# Fitting a helical minibinder to the sheet face of bS6

This site on the small ribosomal subunit protein bS6 mixes two kinds of chemistry. Aliphatic and aromatic side chains spread across a β-sheet, with basic residues right beside them, so a binder has to cover a greasy surface while accommodating nearby charge. Every structure here is computed, and every change in binding is a prediction rather than a measurement.

Target sequence: MMSAHKYELMFIADPELDERGLKKLTEQYLELVTKEGGSFDEPDYWGRRKLAYEIAGKTEGNYVVVKYTAEPATSDELDRVLNLNESVIRTKILRKG

Starting binder, 81 residues: MKEKIKKKLVKLLKKVMKKSKNGKVSKKAFETLIESFIKILEKAEDEEDREALKDFIFMLEVASSSQSAEALKDVEKEILR

Predicted structure:
């Protein structure tokens, strides 16, 4: 129906989330992409890193970067649901193409 | 975002982009750029400006990991939106 575009998802998750929980959370959100006919590259998990500035009382966070292809509506929904999750402390989605 | 801040951020970005070699920028140049953005954030009082600066810093952190000069153009586009 609508054309698919290339996106880059970047988010920071709660530093207390362990590796297994972070992967599960990430994969659950990326199901929105595949459910609607999109695709994603293997997520890049940076691990726990110091933040450049304090967010919600946190000085560290778990960084995740994912490149994906989806229709704009799917990307908007992904952005919306990530922003509602208390374990996700910052999200940025960029359209690459 | 205040036009004065936008111009300052773009000027800093372009300075670093000119230092690129084969599409890459050194990690040190990225670190200096990020520090400059953080100093601007520390002085910014407008909450919308502060939130935007946090996004730009986040984007620079991601761009630094790949040392991508091209990713700096993405940051510039976001600043100028």
């Amino acid at each position: 129906m609508m054309s698919a575009h290339k996106y880059e998802l970047m988010f920071i998750a709660d530093p207390e989330l362990d590796e297994r929980g972070l992967k599960k959370l990430t994969e659950q959100y990326l199901e929105l992409v595949t459910k609607e006919g999109g695709s994603f590259d293997e997520p890049d998990y940076w691990g726990r890193r110091k933040l450049a500035y304090e967010i919600a009382g946190k000085t560290e966070g778990n960084y995740v970067v994912v490149k994906y292809t989806a229709e704009p509506a799917t990307s908007d929904e992904l952005d919306r649901v990530l922003n509602l999750n208390e374990s996700v402390i910052r999200t940025k989605i960029l359209r690459k193409g | 975002m205040k036009e004065k801040i936008k111009k300052k951020l773009v000027k800093l970005l372009k300075k670093v982009m000119k230092k690129s070699k084969n599409g890459k920028v050194s990690k040190k140049a990225f670190e200096t750029l990020i520090e400059s953005f953080i100093k601007i954030l520390e002085k910014a009082e407008d909450e919308e400006d502060r939130e935007a600066l946090k996004d730009f810093i986040f984007m620079l952190e991601v761009a630094s990991s790949s040392q991508s000069a091209e990713a700096l153009k993405d940051v510039e586009k976001e600043i100028l939106r």

Helix 3 of the binder lies across the sheet. Its E51 and D55 pair with target R90, and D55 also reaches target K92. Binder F58 and V62 cover the area around target M10, while binder E61 hydrogen-bonds to target Y63. Helices 2 and 4 add flanking contacts.

Each step edits the template, meaning the best design so far. Target residues are always labelled as such, and all others belong to the binder.

## 1. E51L and F58L

The predicted binding call for E51L with F58L is a loss. Both sit on helix 3. Leucine at 51 gives up the salt bridge to target R90 and only grazes it. Leucine at 58 keeps target M10, I12, Y63 and R90 but no longer reaches target F11 or K92. This step alone cannot divide the blame, and the pair is dropped.

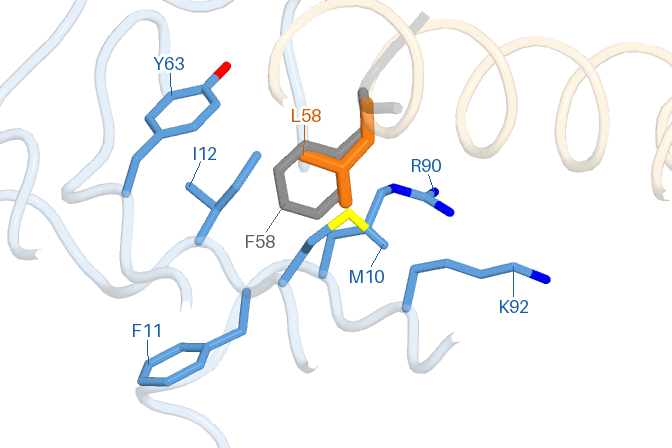
F58L, with the old side chain in gray, the new one in orange, and target M10, F11, I12, Y63, R90 and K92 in blue. Here and below, any dashes link polar atoms that lie close in one sampled model; the text follows the consensus of the predictions, so the two can differ.

## 2. E61L

Checked in silico, E61L looks like a downgrade. The helix 3 glutamate rests against target Y63 and hydrogen-bonds to it. Leucine cannot make that bond and merely brushes target W46, A52 and Y63, so it appears to sacrifice a polar contact for little packing.

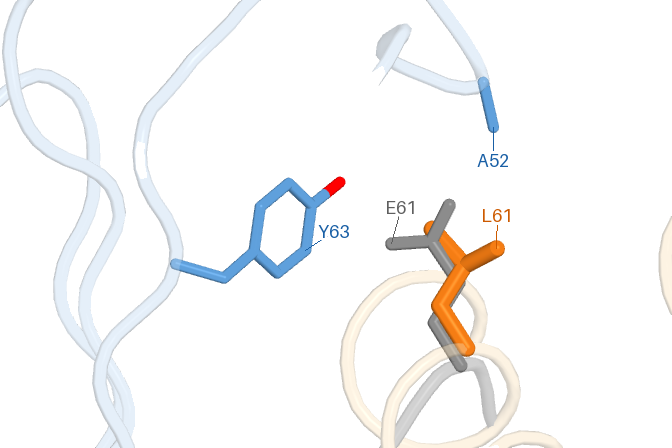
E61L beside target A52 and Y63.

## 3. D55N

Introduced into this binder, D55N is predicted to impair binding severely. Aspartate forms salt bridges with target R90 and K92, whereas asparagine has nearly the same shape but no charge. The variant cannot be placed reliably on the target, so lost charge pairing is a likely cause rather than a visible one.

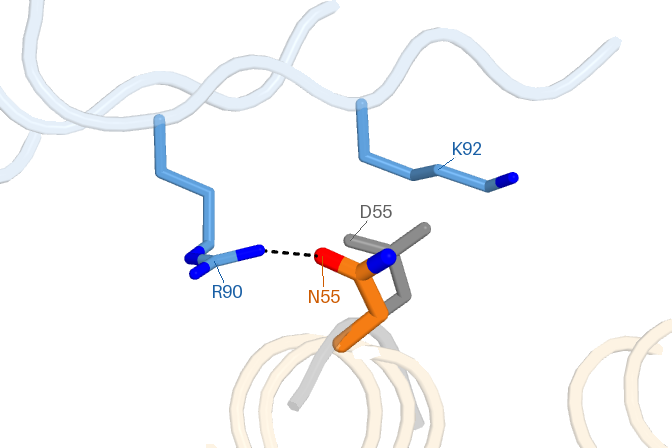
D55N with target R90 and K92.

## 4. S65H

In the S65H variant, modelled binding is stronger than in the template. Both side chains lie against target W46 from helix 3, but a histidine ring plausibly offers the indole more surface. Elsewhere, E51 gains a backbone hydrogen bond with target R90, and the positive charge of K54 no longer sits close to that arginine. S65H is carried forward.

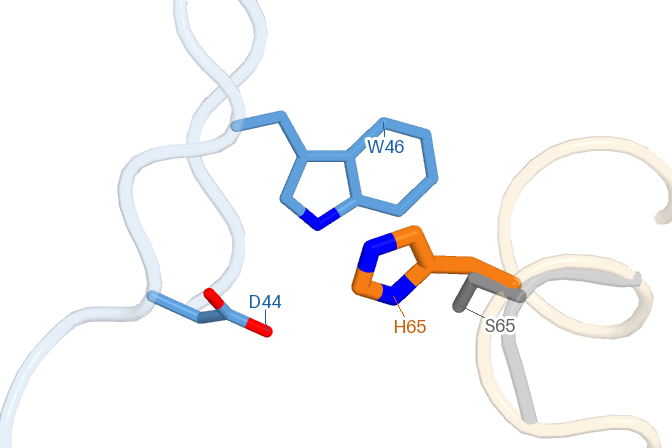
S65H near target D44 and W46.

## 5. F58L

For F58L alone, the computed call is a gain. Leucine holds target M10, I12 and Y63 while releasing target F11, R90 and K92, and K54 loses its backbone hydrogen bond with target Y53. These losses do not explain the improvement, though a smaller side chain may settle more easily against the sheet.

F58L joins the template. E51L now looks like the harmful edit in step 1, although that variant also lacked H65.

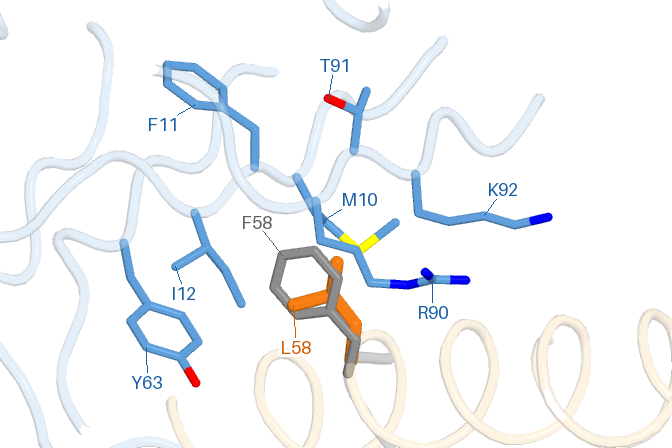
F58L among target M10, F11, I12, Y63, R90, T91 and K92.

## 6. V25I

In silico, V25I looks like a wash. Neither valine nor isoleucine makes lasting contact with the target from this loop position, so the extra carbon presumably has nothing to engage. The template keeps V25.

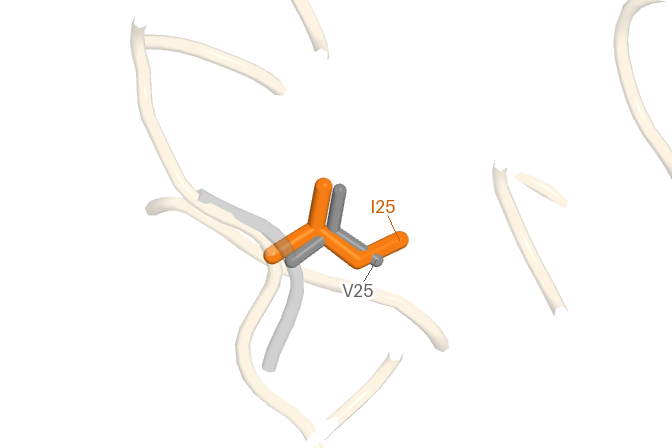
V25I, with no target residue near enough to draw.

## 7. L58Y

Placed in the template, L58Y is expected to weaken binding sharply. Tyrosine keeps target M10 and I12 but trades target Y63 for target Y53, I55 and R90. Although K54 regains its backbone hydrogen bond, L41 leaves target Y53, E61 stops packing against target Y63, and R81 approaches the like-charged target K92. The bulky, polar-tipped ring seems to unsettle the surrounding interface.

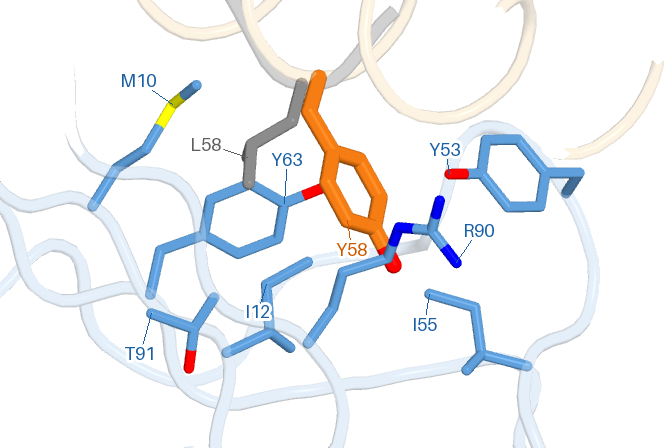
L58Y with target M10, I12, Y53, I55, Y63 and R90.

## 8. M59I and H65W

With M59I and H65W together, predicted binding is weaker than in the template. On helix 3, isoleucine meets target M10, K92 and L94 just as methionine does. Tryptophan keeps target W46 and adds target R49, while E78 picks up target L94. The contacts offer no clear reason for the loss, and neither edit can be singled out.

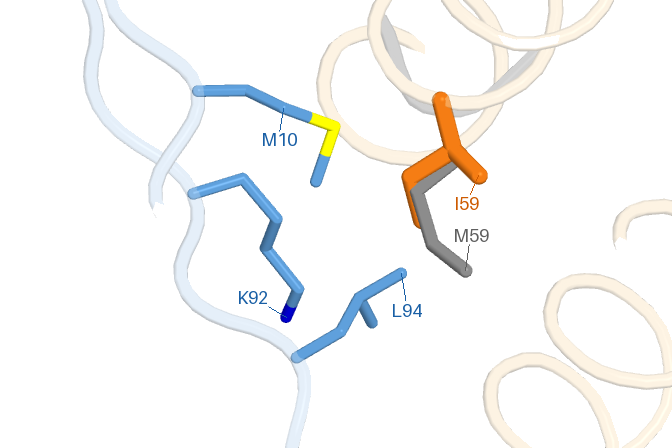
M59I against target M10, K92 and L94.

## 9. V62D

The computed verdict on V62D is a large loss. This helix 3 valine nestles among target M10, W46 and V65, and the aspartate variant yields no trustworthy bound arrangement. The probable cost is stripping water from a carboxylate to press it into a nonpolar patch.

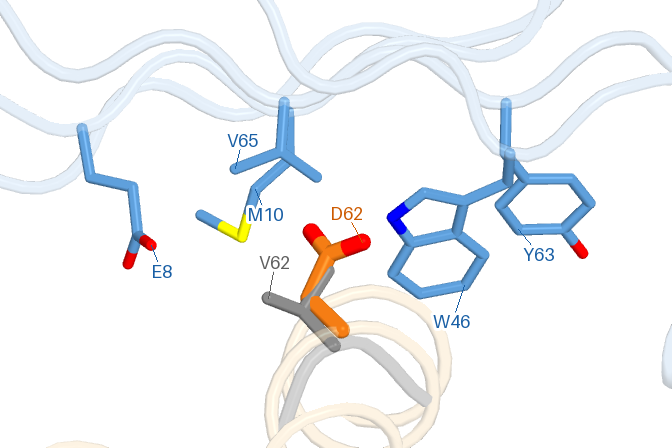
V62D, laid onto the earlier design's pose, with target E8, M10, W46, Y63 and V65.

## 10. E61Q

Modelled on the template, E61Q looks like a downgrade. Glutamine preserves both the hydrogen bond and the packing with target Y63, and K54 recovers its backbone bond with target Y53, so the contacts leave the result unexplained. Since leucine also loses here, the negative charge itself may matter.

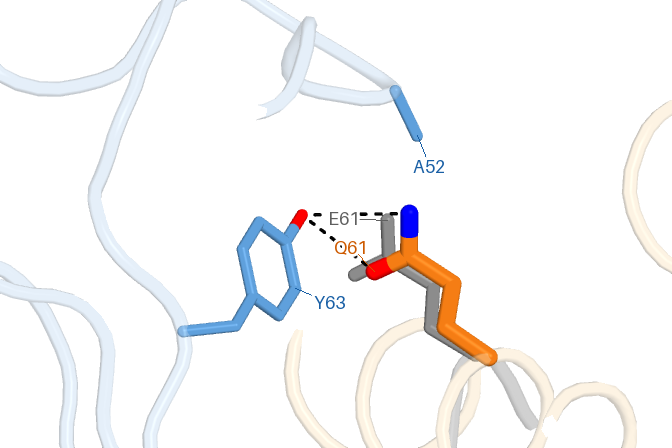
E61Q beside target A52 and Y63.

## 11. I38K

When introduced into helix 2, I38K impairs predicted binding. Both residues touch target A52, and K54 again regains its backbone bond with target Y53. An alanine methyl offers nothing to a charged amine, which may be why a branched hydrocarbon suits this spot better.

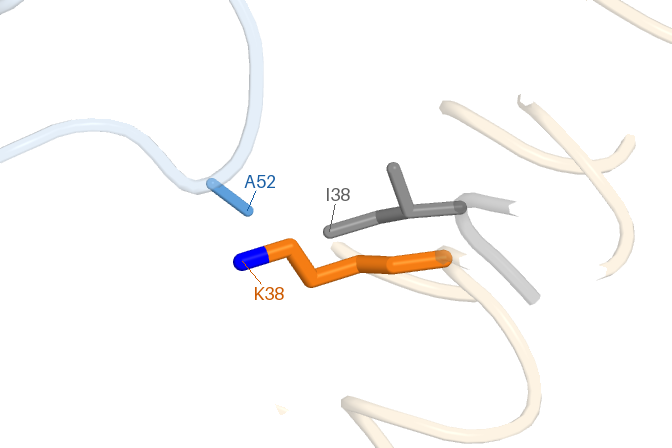
I38K next to target A52.

## 12. K54A and D55S

The variant carrying K54A and D55S is predicted to bind more weakly than the template. On helix 3, alanine keeps target R90 but loses target Y53. Serine forfeits the salt bridges to target R90 and K92, and E51 loses its backbone bond with that arginine. New contacts from I38 to target Y53 and from E61 to target A52 do not compensate. The missing charge is a reasonable suspect, though the edits are not separated.

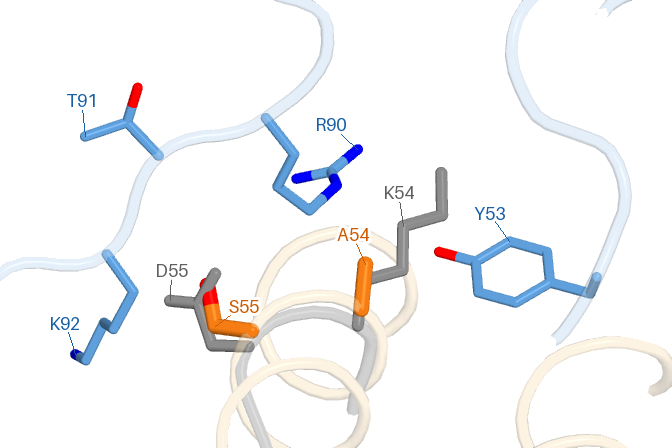
K54A and D55S with target Y53, R90, T91 and K92.

## 13. D55Q

The predicted call for D55Q is a loss. Glutamine still lies against target K92, but a hydrogen bond to it replaces the salt bridges. L58 gains target R90 and T91, while E51 loses its backbone bond. Every neutral replacement at 55 has accompanied a loss, suggesting that this basic patch needs an anion.

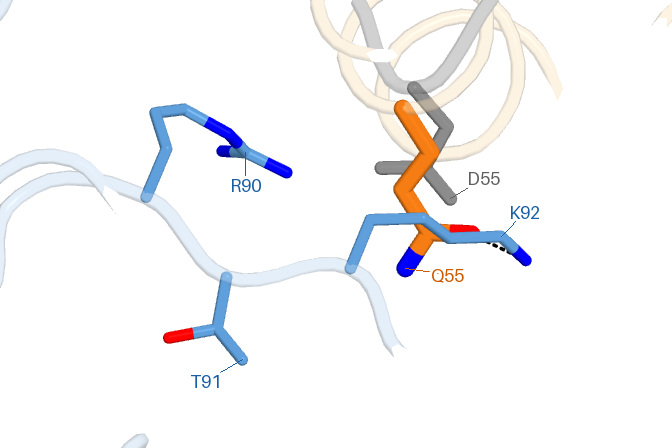
D55Q with target R90, T91 and K92.

## 14. K54V

Checked computationally, K54V comes out as a downgrade. Valine retains the packing against target Y53 and R90 and adds a backbone hydrogen bond with the tyrosine, so lost contacts are not the explanation. Its β-branched shape may sit poorly at this point in the helix.

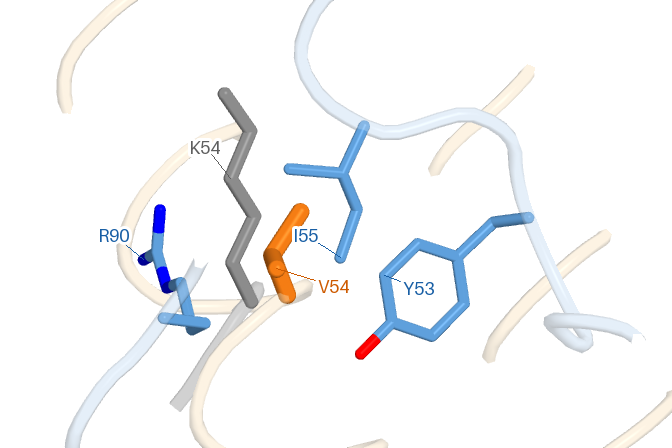
K54V near target Y53, I55 and R90.

## 15. E51Q and H65W

Introduced together, E51Q and H65W greatly impair modelled binding. Glutamine loses both the salt bridge and the backbone bond with target R90. Tryptophan extends from target W46 to target R49, E61 gains target A52, and V62 slips off target W46. Tryptophan also features in the milder loss of step 8, so neutralizing E51 plausibly adds to the damage, but neither edit is tested alone.

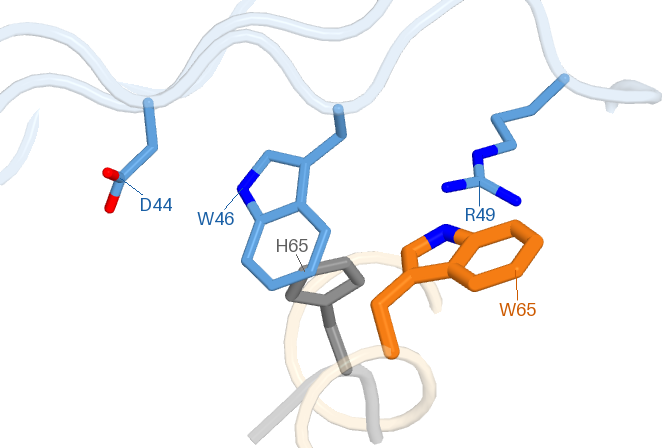
H65W with target D44, W46 and R49.

## 16. K54G and H65F

In the variant with K54G and H65F, predicted binding is stronger than in the template. Glycine gives up the lysine's packing and makes a backbone hydrogen bond with target R90, perhaps because the helix can approach more closely. Phenylalanine keeps target W46 and adds target R49 and Y63.

Around them, I38 gains target Y53, and E61 packs against target A52 and bonds to its backbone, while V62 loses target W46. Both edits are carried forward, and the credit belongs to the pair.

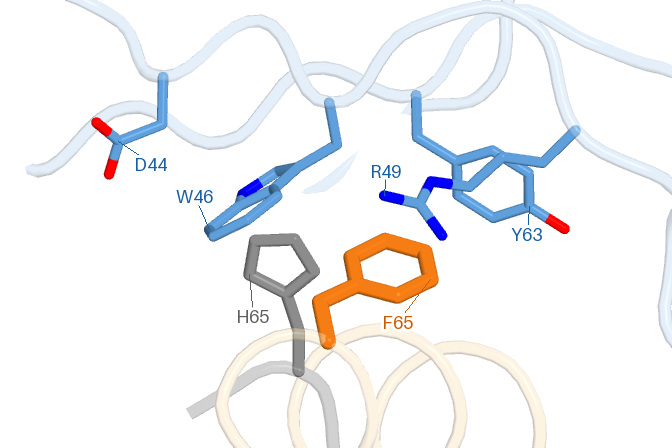
H65F among target D44, W46, R49 and Y63.

## 17. I38V and F65H

The computed call for I38V with F65H is essentially no change. Valine keeps target A52 and Y53. Histidine touches only target W46, V62 regains that tryptophan, and E61 lets go of target A52. This hints that either ring serves at 65 and that glycine contributes in step 16, although the present edits could offset each other. The template stays as it is.

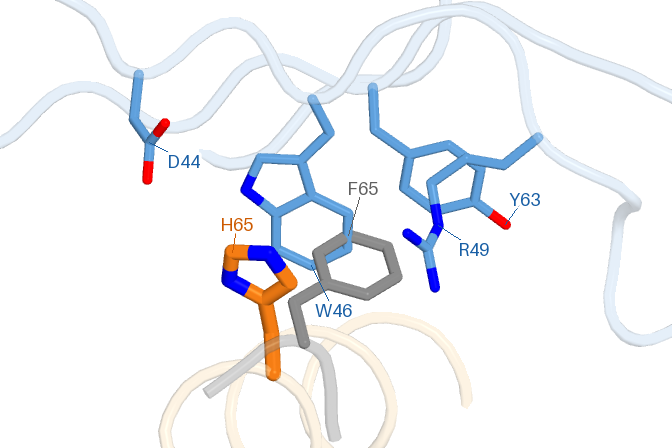
F65H among target D44, W46, R49 and Y63.

## 18. V62H and E78M

In silico, V62H with E78M looks like a major downgrade. Histidine keeps target M10 and V65, reaches target W46 and hydrogen-bonds to target E8. On helix 4, methionine abandons the salt bridge to target K92. G54 also loses its backbone bond, I38 loses target Y53, and M59 loses target M10. Crowding at 62, lost charge at 78, or both could be responsible.

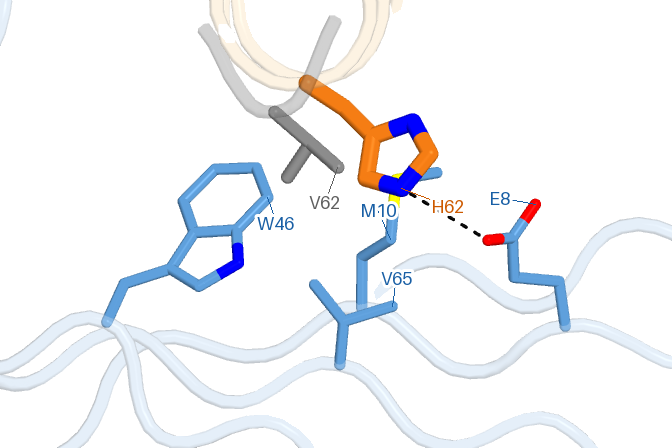
V62H with target E8, M10, W46 and V65.

## What this target wants from a binder

The best design is the template from step 16, which carries K54G, F58L and S65F relative to the start. It is predicted to bind far better than the starting design, and its interface is modelled with confidence.

Final sequence: MKEKIKKKLVKLLKKVMKKSKNGKVSKKAFETLIESFIKILEKAEDEEDREALGDFILMLEVASFSQSAEALKDVEKEILR

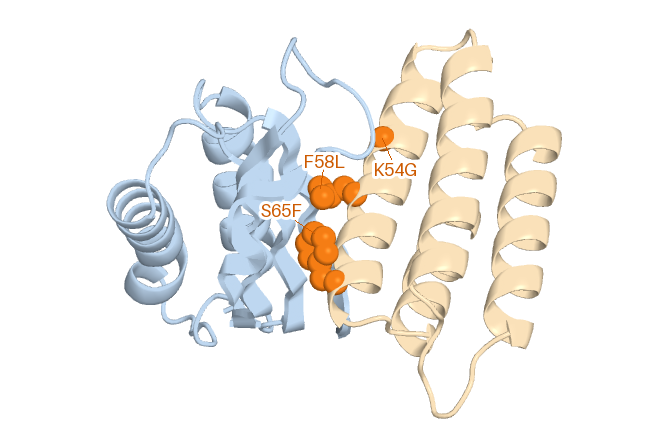
The final complex, with the target in pale blue, the binder in pale orange, and side chains that differ from the start as orange spheres.

The predictions favor acidic residues facing target R90 and K92. The evidence is clearest for D55, while support for E51 and E78 comes only from paired edits. They also favor glutamate at 61, beside target Y63 and A52.

Over the patch around target M10, they favor modest aliphatic side chains, with leucine at 58 and valine at 62. At the edges, they favor histidine or phenylalanine at 65 against target W46, and a branched hydrocarbon at 38. Glycine does well at 54, at least when introduced alongside F65.

The predictions argue against neutralizing these acids, placing aspartate at 62 or lysine at 38, and using tyrosine at 58 or valine at 54. Tryptophan at 65 appears only in losing pairs, so its wider reach is no reason to prefer it to a smaller ring.